# Mutations of a minibinder against the growth inhibitor PemK

A phenylalanine on a helix of the target, the growth inhibitor PemK, is the most distinctive residue of the site, with side chains from the second and third helices of a 67-residue minibinder gathered around it. All structures described here are computed models of the complex, and all binding outcomes are predictions drawn from them rather than measurements.

Target sequence: MAKLGDAFSDDQRRESVARRLQPGAIIYVDVAFPQGRRPKYLVVAHVEHECCTFIVNSRVHPFIEAHPTLAVCQVKGDAARHPHLRHDSHIACHEVLRLPTAKVIAELAADLSRIKGKLHPEVVTEVVAAVKRAPTLSPAEQTRLADALAHHAAGGN

Starting binder sequence: MEEILKKLEEIAPKQDGEIVLGYYNFGMREYRKKMKKSKDEKEKEKIMKELEKFFEELLEYLEEKNN

Predicted complex (target, then binder):
């Protein structure tokens, strides 16, 4: 029997995903690495031709912890307010992983359960602050991502 | 140093070169600030070794993360 998502036309599923693929969304998608594809939890920060995302990690890597200006860019995503994360997690707001938006939409449309909800508004506020202090991002990118996140959080999306 | 930087360049196009560039720029800014304040060749040598260590650790981190 087909999954619930298969009851829609492909265009209808893609349109539904496009409406939900907004700054603050949590998604679970395959990311291409040299050794192969791996699924990652990602927080969406900005959407245009590319989907700009932050990786959600189970723990903060020692390399990051050793550099205070990077460590302060890690934002906790607690499991209590984010039930789909399974456990307390850390959003790496200093690294922007860029994925083609068309590929993200296609992957989410094929399996809607990969859309894992939205960041709590208080956590979005922390992410905005972390982005603005991220020394690995250009000022232009800091502004673009912070504005996109702040705009959608304020809109109650 | 050159060998480490070559490896970083090889990784950059495979996943997201903007991430590698962001770390490179961060490392270089810290290095330049310290070199500006340095007073003698011994201090400059220490700062260069710190940058080399940063790039070595960055390479290990990026390779482990992709694993």
């Amino acid at each position: 029997m087909a999954k619930l998502g298969d009851a829609f036309s492909d265009d209808q599923r893609r349109e539904s995903v496009a409406r939900r693929l907004q700054p603050g969304a949590i998604i679970y998608v395959d990311v291409a690495f040299p050794q192969g594809r791996r699924p990652k939890y990602l927080v969406v920060a900005h959407v245009e031709h590319e989907c700009c995302t932050f990786i959600v990690n189970s723990r903060v890597h020692p390399f990051i912890e050793a550099h205070p200006t990077l460590a302060v860019c890690q934002v906790k995503g607690d499991a209590a307010r984010h039930p789909h994360l399974r456990h307390d997690s850390h959003i790496a707001c200093h690294e922007v992983l860029r994925l083609p938006t068309a590929k993200v939409i296609a992957e989410l449309a094929a399996d809607l359960s990969r859309i894992k909800g939205k960041l709590h508004p208080e956590v979005v506020t922390e992410v905005v602050a972390a982005v603005k202090r991220a020394p690995t991002l250009s000022p232009a990118e800091q502004t673009r991502l912070a504005d996109a996140l702040a705009h959608h959080a304020a809109g109650g999306n | 140093m050159e060998e480490i930087l070559k490896k970083l360049e090889e990784i950059a196009p495979k996943q997201d070169g903007e991430i590698v560039l962001g770390y490179y720029n961060f490392g270089m800014r810290e290095y330049r600030k310290k070199m500006k304040k340095s007073k003698d060749e011994k201090e400059k040598e220490k700062i260069m070794k710190e940058l080399e260590k940063f790039f070595e650790e960055l390479l290990e981190y990026l390779e482990e993360k992709n694993n």

This phenylalanine, target Phe63, meets binder Tyr23, Phe54, Glu57, Leu58 and Tyr61. Below, target residues are labelled as such, and all others belong to the binder. Each mutant is built on and compared with the reference, the best design so far, which is initially the starting binder.

## Arg29Ser and Leu58Ile

As a result of Arg29Ser and Leu58Ile, predicted affinity falls. Arg29, in the second helix, hydrogen-bonds to the backbone of target Pro135, whereas the shorter serine makes no lasting contact. Position 58, in the third helix, still rests against target Phe63. The pair does not separate the two effects, and neither mutation is kept.

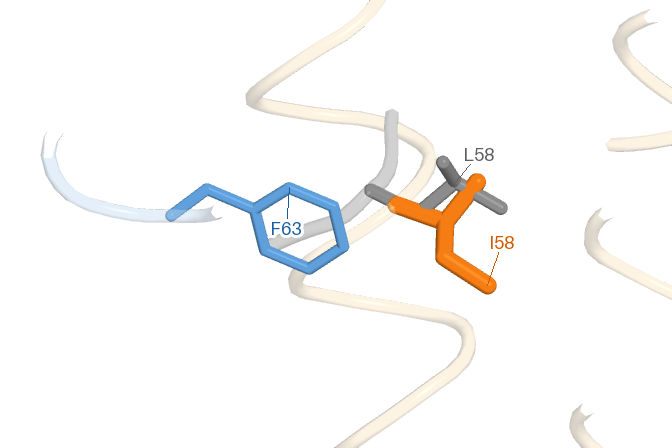
Leu58Ile beside target Phe63, with the old side chain in gray, the new one in orange and the target in blue. Throughout, dashed lines are the polar contacts of just the one model drawn; some don't hold up in repeat predictions, and the text doesn't count them.

## Leu58Ile

After Leu58Ile alone, the binder is predicted to hold the target more loosely than the reference does. Both isomers touch target Phe63, and the mutant even adds a hydrogen bond from Glu57 to target His67, so the contacts do not explain the loss. A β-branched side chain may suit this helix less well. Leucine stays.

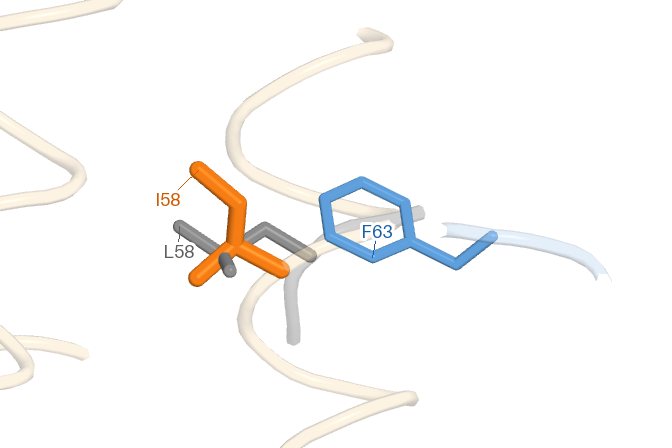
Leu58Ile and target Phe63.

## Asn67Tyr

The computed change in binding for Asn67Tyr is negligible. The terminal asparagine hydrogen-bonds through its backbone to target Arg38, while tyrosine lies against target Gln35 and Arg38. One kind of contact appears to compensate for the other, and the reference is unchanged.

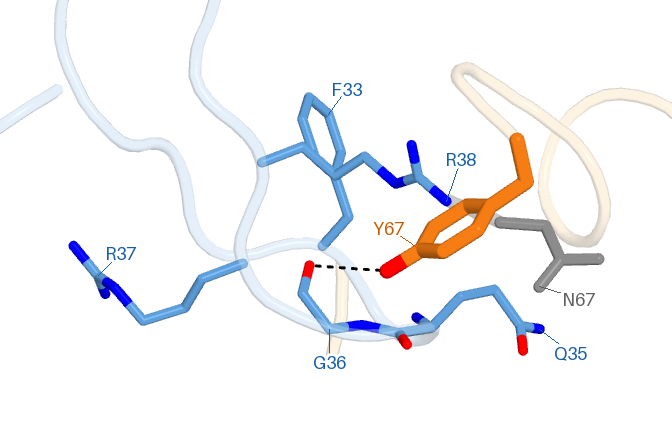
Asn67Tyr with target Phe33, Gln35 and Arg38.

## Glu18Asp and Asn67Tyr

Glu18Asp with Asn67Tyr has no appreciable effect on predicted binding. Aspartate, in the second helix, keeps the contact with target Arg98 and forms a salt bridge to it. Tyr67 this time finds no stable partner, which suggests a loosely held terminus. Neither mutation is carried forward.

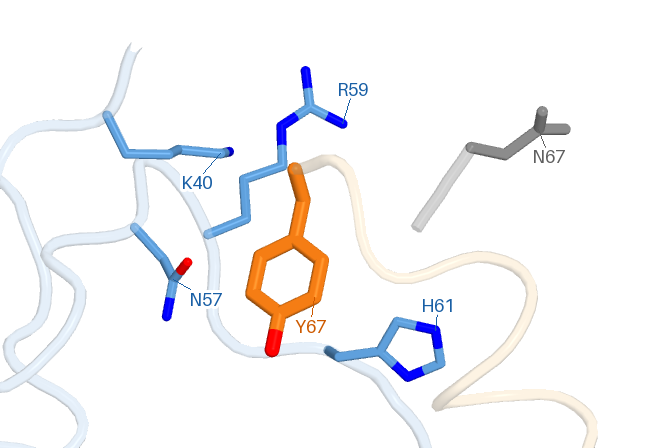
Asn67Tyr near target Lys40, Asn57, Arg59 and His61, with the old binder overlaid on the new pose.

## Asp16Pro and Glu18Gly

With Asp16Pro and Glu18Gly, modelled affinity is lost. In the loop before the second helix, proline trades a hydrogen bond to the backbone of target Arg98 for packing against target Val31, Phe33 and Leu97. Gly18 no longer reaches target Arg98, and Ile19 leaves target Val96. The missing hydrogen bond or a helix loosened by glycine could be responsible. The reference stands.

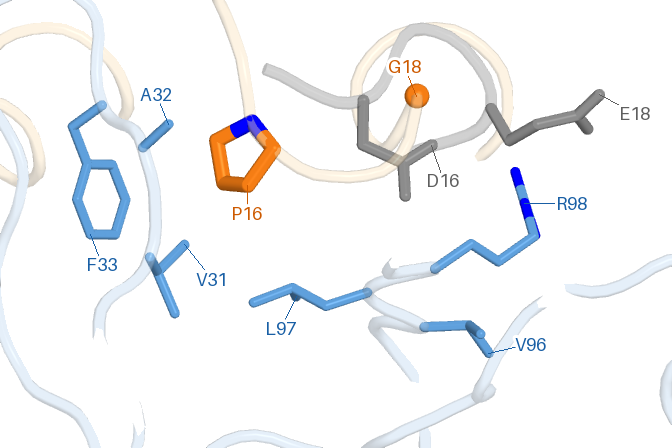
Asp16Pro and Glu18Gly with target Val31, Phe33, Leu97 and Arg98.

## Phe26Asp

After Phe26Asp, the binder is expected to grip the target far more loosely than the reference does. Phe26 extends from the second helix onto target Leu70, Pro135 and Thr136, and aspartate retains only the proline contact. Lys14 and Asp16 also lose interactions. A short, charged side chain probably cannot cover this largely nonpolar patch, and phenylalanine is retained.

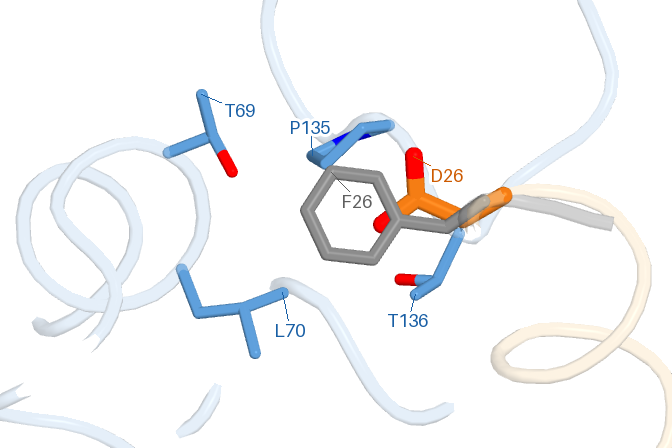
Phe26Asp with target Thr69, Leu70, Pro135 and Thr136.

## Glu18Ser and Tyr23Trp

The predicted change in binding for Glu18Ser with Tyr23Trp is a large decrease. Tyr23, in the second helix, sits among target Phe63, Leu70 and Thr136 and hydrogen-bonds to target His94 and Glu95. Tryptophan preserves much of the packing but loses the bond to the histidine, while Ser18 only grazes target Arg98. The larger ring may fit poorly, although its effect is not isolated. Both mutations are dropped.

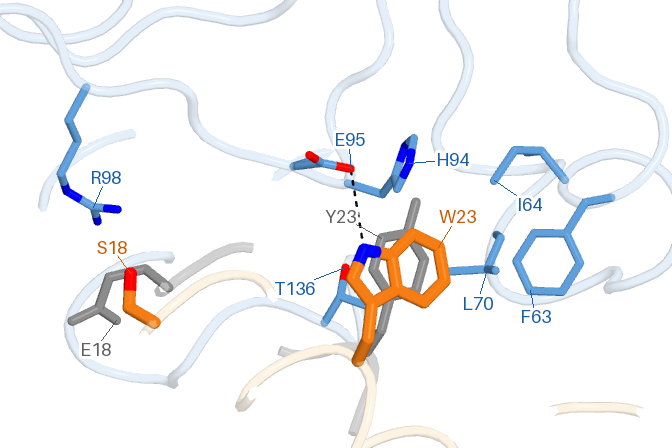
Tyr23Trp and Glu18Ser with target Phe63, His94, Glu95 and Arg98.

## Asn66Gly

Asn66Gly improves predicted binding. In the C-terminal tail, asparagine lies against target Phe33 and Pro34, whereas glycine makes a backbone hydrogen bond to target Arg38. New packing also appears between Lys65 and target Phe33, Ile11 and target Pro34, and Tyr61 and target Glu95. Glycine allows backbone angles that other residues disfavor, which may let the tail settle more closely. This mutant becomes the reference.

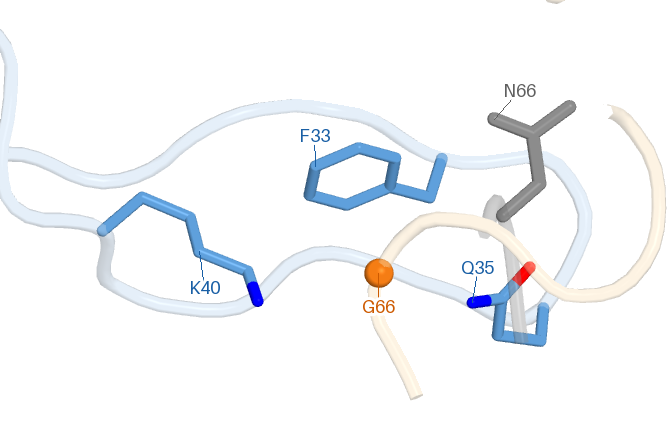
Asn66Gly near target Phe33, Gln35 and Lys40, with the old binder overlaid on the new pose.

## Gln15Trp and Lys65Asn

As a result of Gln15Trp and Lys65Asn, computed affinity declines. Tryptophan, in the loop after the first helix, keeps target Pro34 and also reaches target Phe33. Asn65 scarcely meets that phenylalanine and gives up lysine's salt bridge to target Glu95 and backbone hydrogen bond to target Gln35. The losses in the tail plausibly outweigh the added contact, and the pair is not kept.

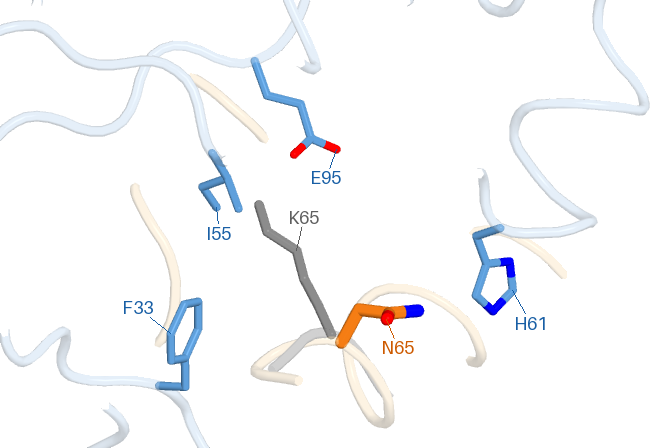
Lys65Asn with target Phe33, Ile55, His61 and Glu95.

## Ile11Arg

After Ile11Arg, the binder is predicted to hold on about as tightly as the reference. Either side chain reaches from the first helix to target Pro34, arginine presumably through its aliphatic stem. Nearby, Gln15 replaces Asp16 in hydrogen-bonding to the backbone of target Arg98. Isoleucine remains.

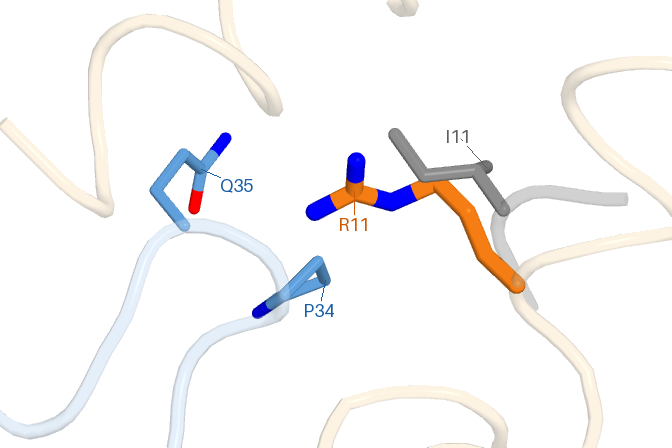
Ile11Arg with target Pro34 and Gln35.

## Arg29Met and Phe54Ser

For Arg29Met with Phe54Ser, the modelled result is a steep drop in binding. Methionine cannot supply arginine's hydrogen bond to the backbone of target Pro135. In the third helix, serine hardly reaches target Phe63 and His67, against which the Phe54 ring rests. Either loss may contribute, and the reference is unchanged.

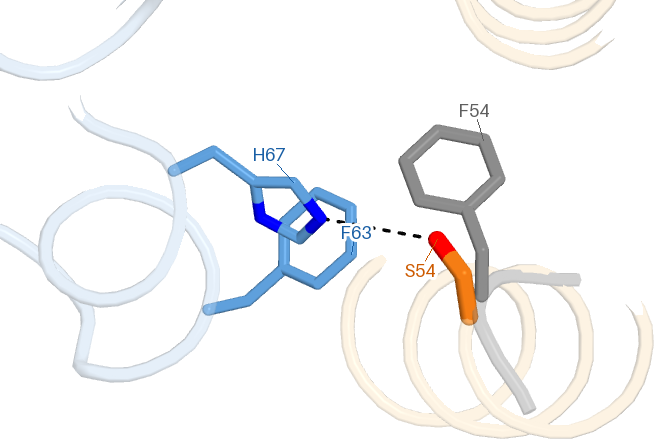
Phe54Ser with target Phe63 and His67.

## Phe54Leu and Leu58Ala

Phe54Leu with Leu58Ala weakens predicted binding. Both positions still touch target Phe63, and Leu54 also meets target His67. Since the partners are the same, the likely cost is that smaller side chains bury less of the target's rings. Neither mutation is retained.

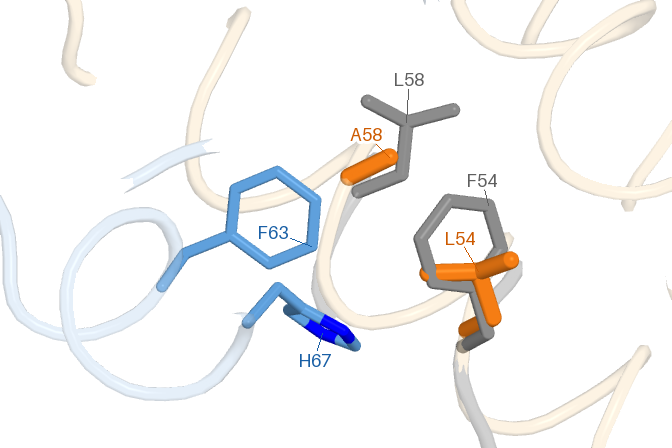
Phe54Leu and Leu58Ala with target Phe63 and His67.

## Phe54Val and Lys65Tyr

With Phe54Val and Lys65Tyr, much of the predicted affinity is lost. The mutant cannot be placed reliably on the target, so its contacts are unknown. Valine removes the ring that meets target Phe63 and His67, and tyrosine removes the charge that pairs with target Glu95, but blaming either is conjecture. The reference stands.

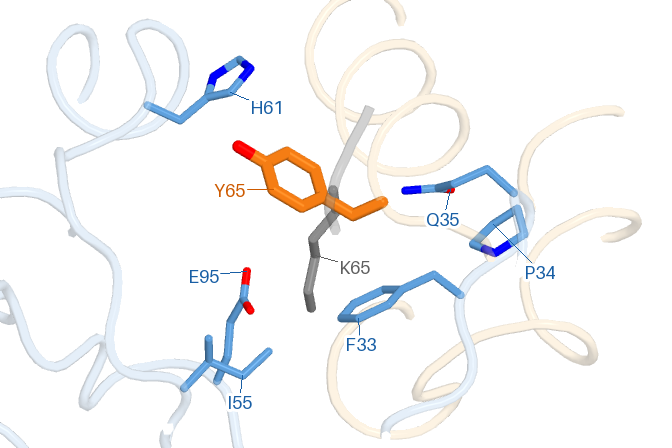
Lys65Tyr near target Phe33, Gln35 and Glu95, with the mutant overlaid on the earlier design's pose.

## Glu18Ser and Tyr23Ile

After Glu18Ser and Tyr23Ile, the modelled hold on the target is far looser than that of the reference. Isoleucine touches only target Phe63 and Thr136 and cannot hydrogen-bond to target His94 or Glu95, while Ser18 does bond to target Arg98. The loss of tyrosine is a plausible cause, but both of its replacements come with Glu18Ser, so the effects remain entangled. The pair is dropped.

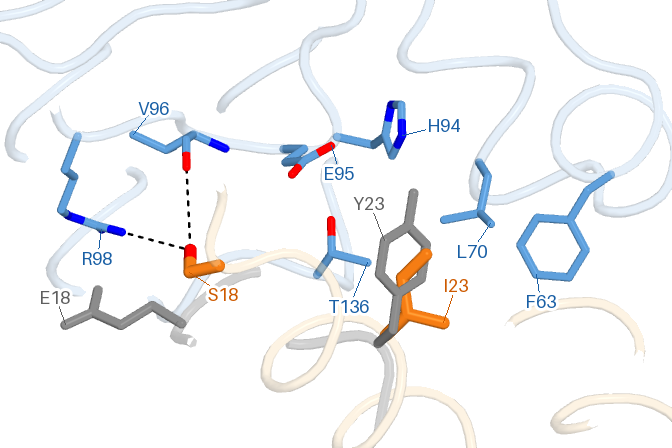
Tyr23Ile and Glu18Ser with target Phe63, His94, Glu95, Arg98 and Thr136.

## Gln15Met and Lys65Met

The computed change in binding for Gln15Met with Lys65Met is an increase. Met15 keeps the contact with target Pro34, and Asp16 gains one with target Leu97. Met65 stays against target Phe33, though without lysine's bonds to target Gln35 and Glu95. Flexible nonpolar side chains may suit the proline and phenylalanine rings, but neither mutation can be credited alone. Both join Gly66 in the new reference.

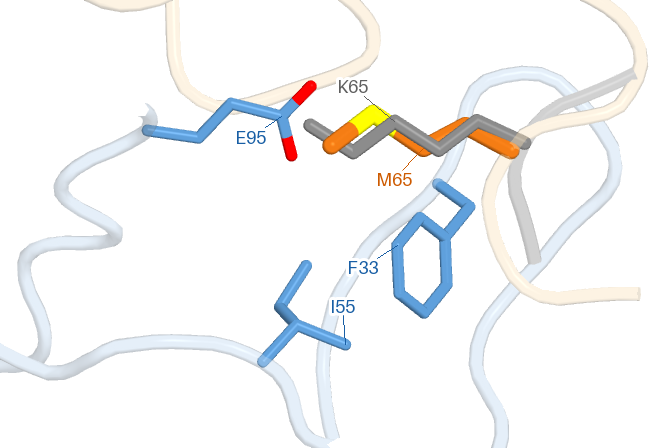
Lys65Met with target Phe33, Ile55 and Glu95.

## Tyr61Val and Asn67Asp

Tyr61Val with Asn67Asp is predicted to weaken binding. Tyr61, in the third helix, spans target His61, Phe63 and Ile64 and hydrogen-bonds to target Glu95; valine reaches only the first two. Asp67 adds a salt bridge to target Arg38, which apparently does not make up the difference. The reference is retained.

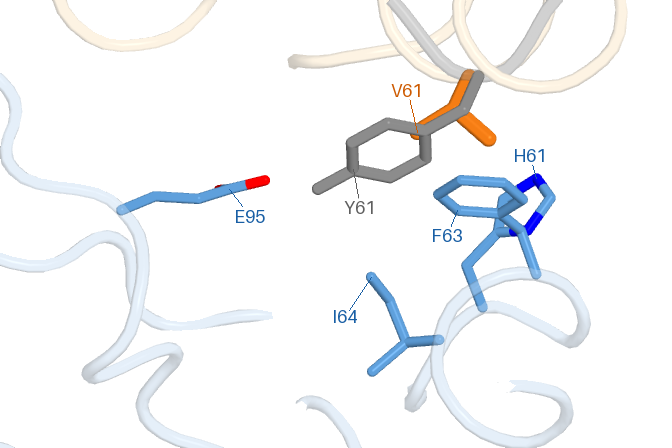
Tyr61Val with target His61, Phe63, Ile64 and Glu95.

## Gly66Asn

As a result of Gly66Asn, expected affinity falls sharply. The restored asparagine keeps the backbone hydrogen bond to target Arg38 and adds packing against target Phe33, Gln35 and Arg38, so lost contacts are not the explanation. The result agrees with the earlier Asn66Gly mutant and may reflect a tail conformation that favors glycine, which stays.

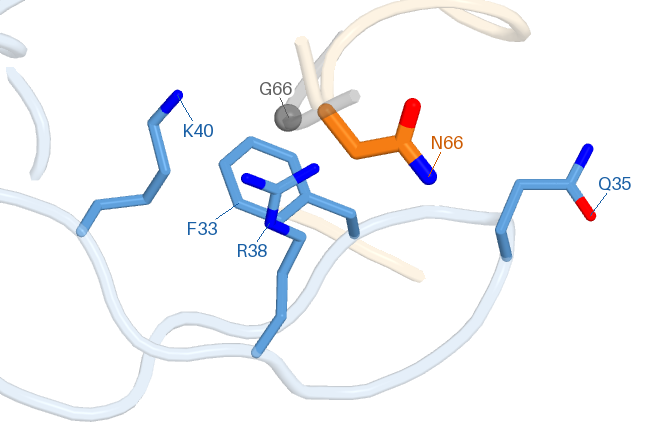
Gly66Asn with target Phe33, Gln35, Arg38 and Lys40.

## Phe26Tyr and Glu60Gln

After Phe26Tyr and Glu60Gln, the predicted grip is about as tight as that of the reference. Tyrosine keeps a ring on target Pro135 and Thr136 and exchanges contact with target Leu70 for a hydrogen bond to target Thr69. Position 60, in the third helix, has no persistent target partner in either form. Neither mutation is adopted.

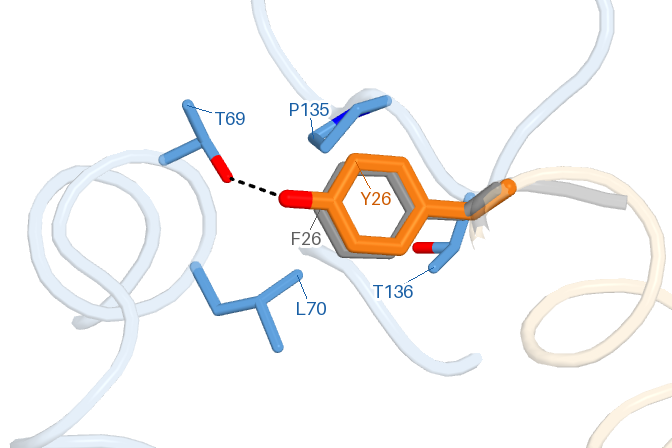
Phe26Tyr with target Thr69, Leu70, Pro135 and Thr136.

## Lys49Arg

For Lys49Arg, computed binding shows essentially no change. The mutation preserves a positive charge on the third helix, and neither side chain engages the target consistently. The reference is kept.

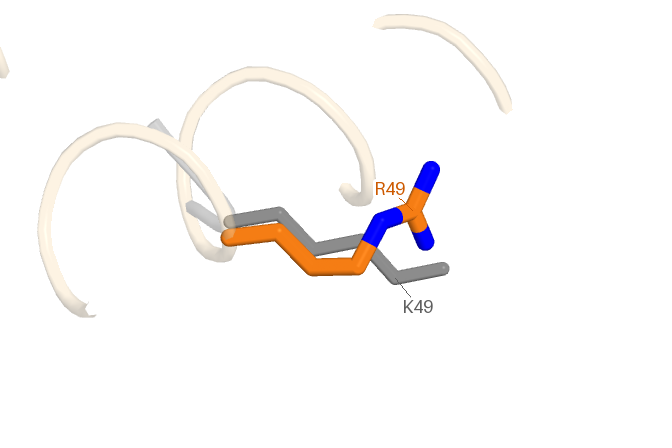
Lys49Arg, with no target residue near enough to be drawn.

## The best design and what PemK favors

The best design carries Gln15Met, Lys65Met and Asn66Gly. It is predicted to bind far better than the starting binder, and its interface is modelled with confidence.

Final binder sequence: MEEILKKLEEIAPKMDGEIVLGYYNFGMREYRKKMKKSKDEKEKEKIMKELEKFFEELLEYLEEMGN

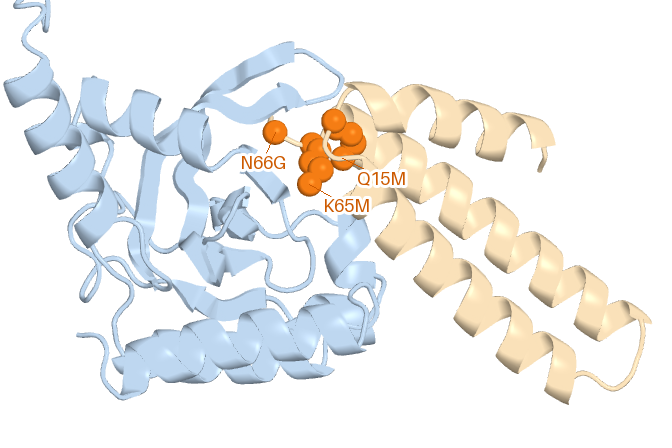
The final complex, with the target in pale blue, the binder in pale orange and the side chains that differ from the start as orange spheres.

The predictions favor a core of large side chains around target Phe63: Phe54 and Leu58 for packing, and Tyr23 and Tyr61 for packing combined with hydrogen bonds to target Glu95 and, from Tyr23, to target His94. Apart from Leu58, the evidence for these comes from paired mutations. Position 26 is best left aromatic over target Pro135 and Thr136, with phenylalanine and tyrosine about equal. At the edges, the best design retains hydrogen bonds from Asp16 and Arg29 to the target backbone.

Near target Phe33, Pro34 and Arg38, the predictions favor glycine at 66 and the methionine pair at 15 and 65, while positions 11, 49 and 67 tolerate the single substitutions tried. They argue against aspartate at 26, isoleucine at 58, asparagine at 66, and combinations that shrink the core aromatics or replace Tyr23, even where new contacts appear elsewhere.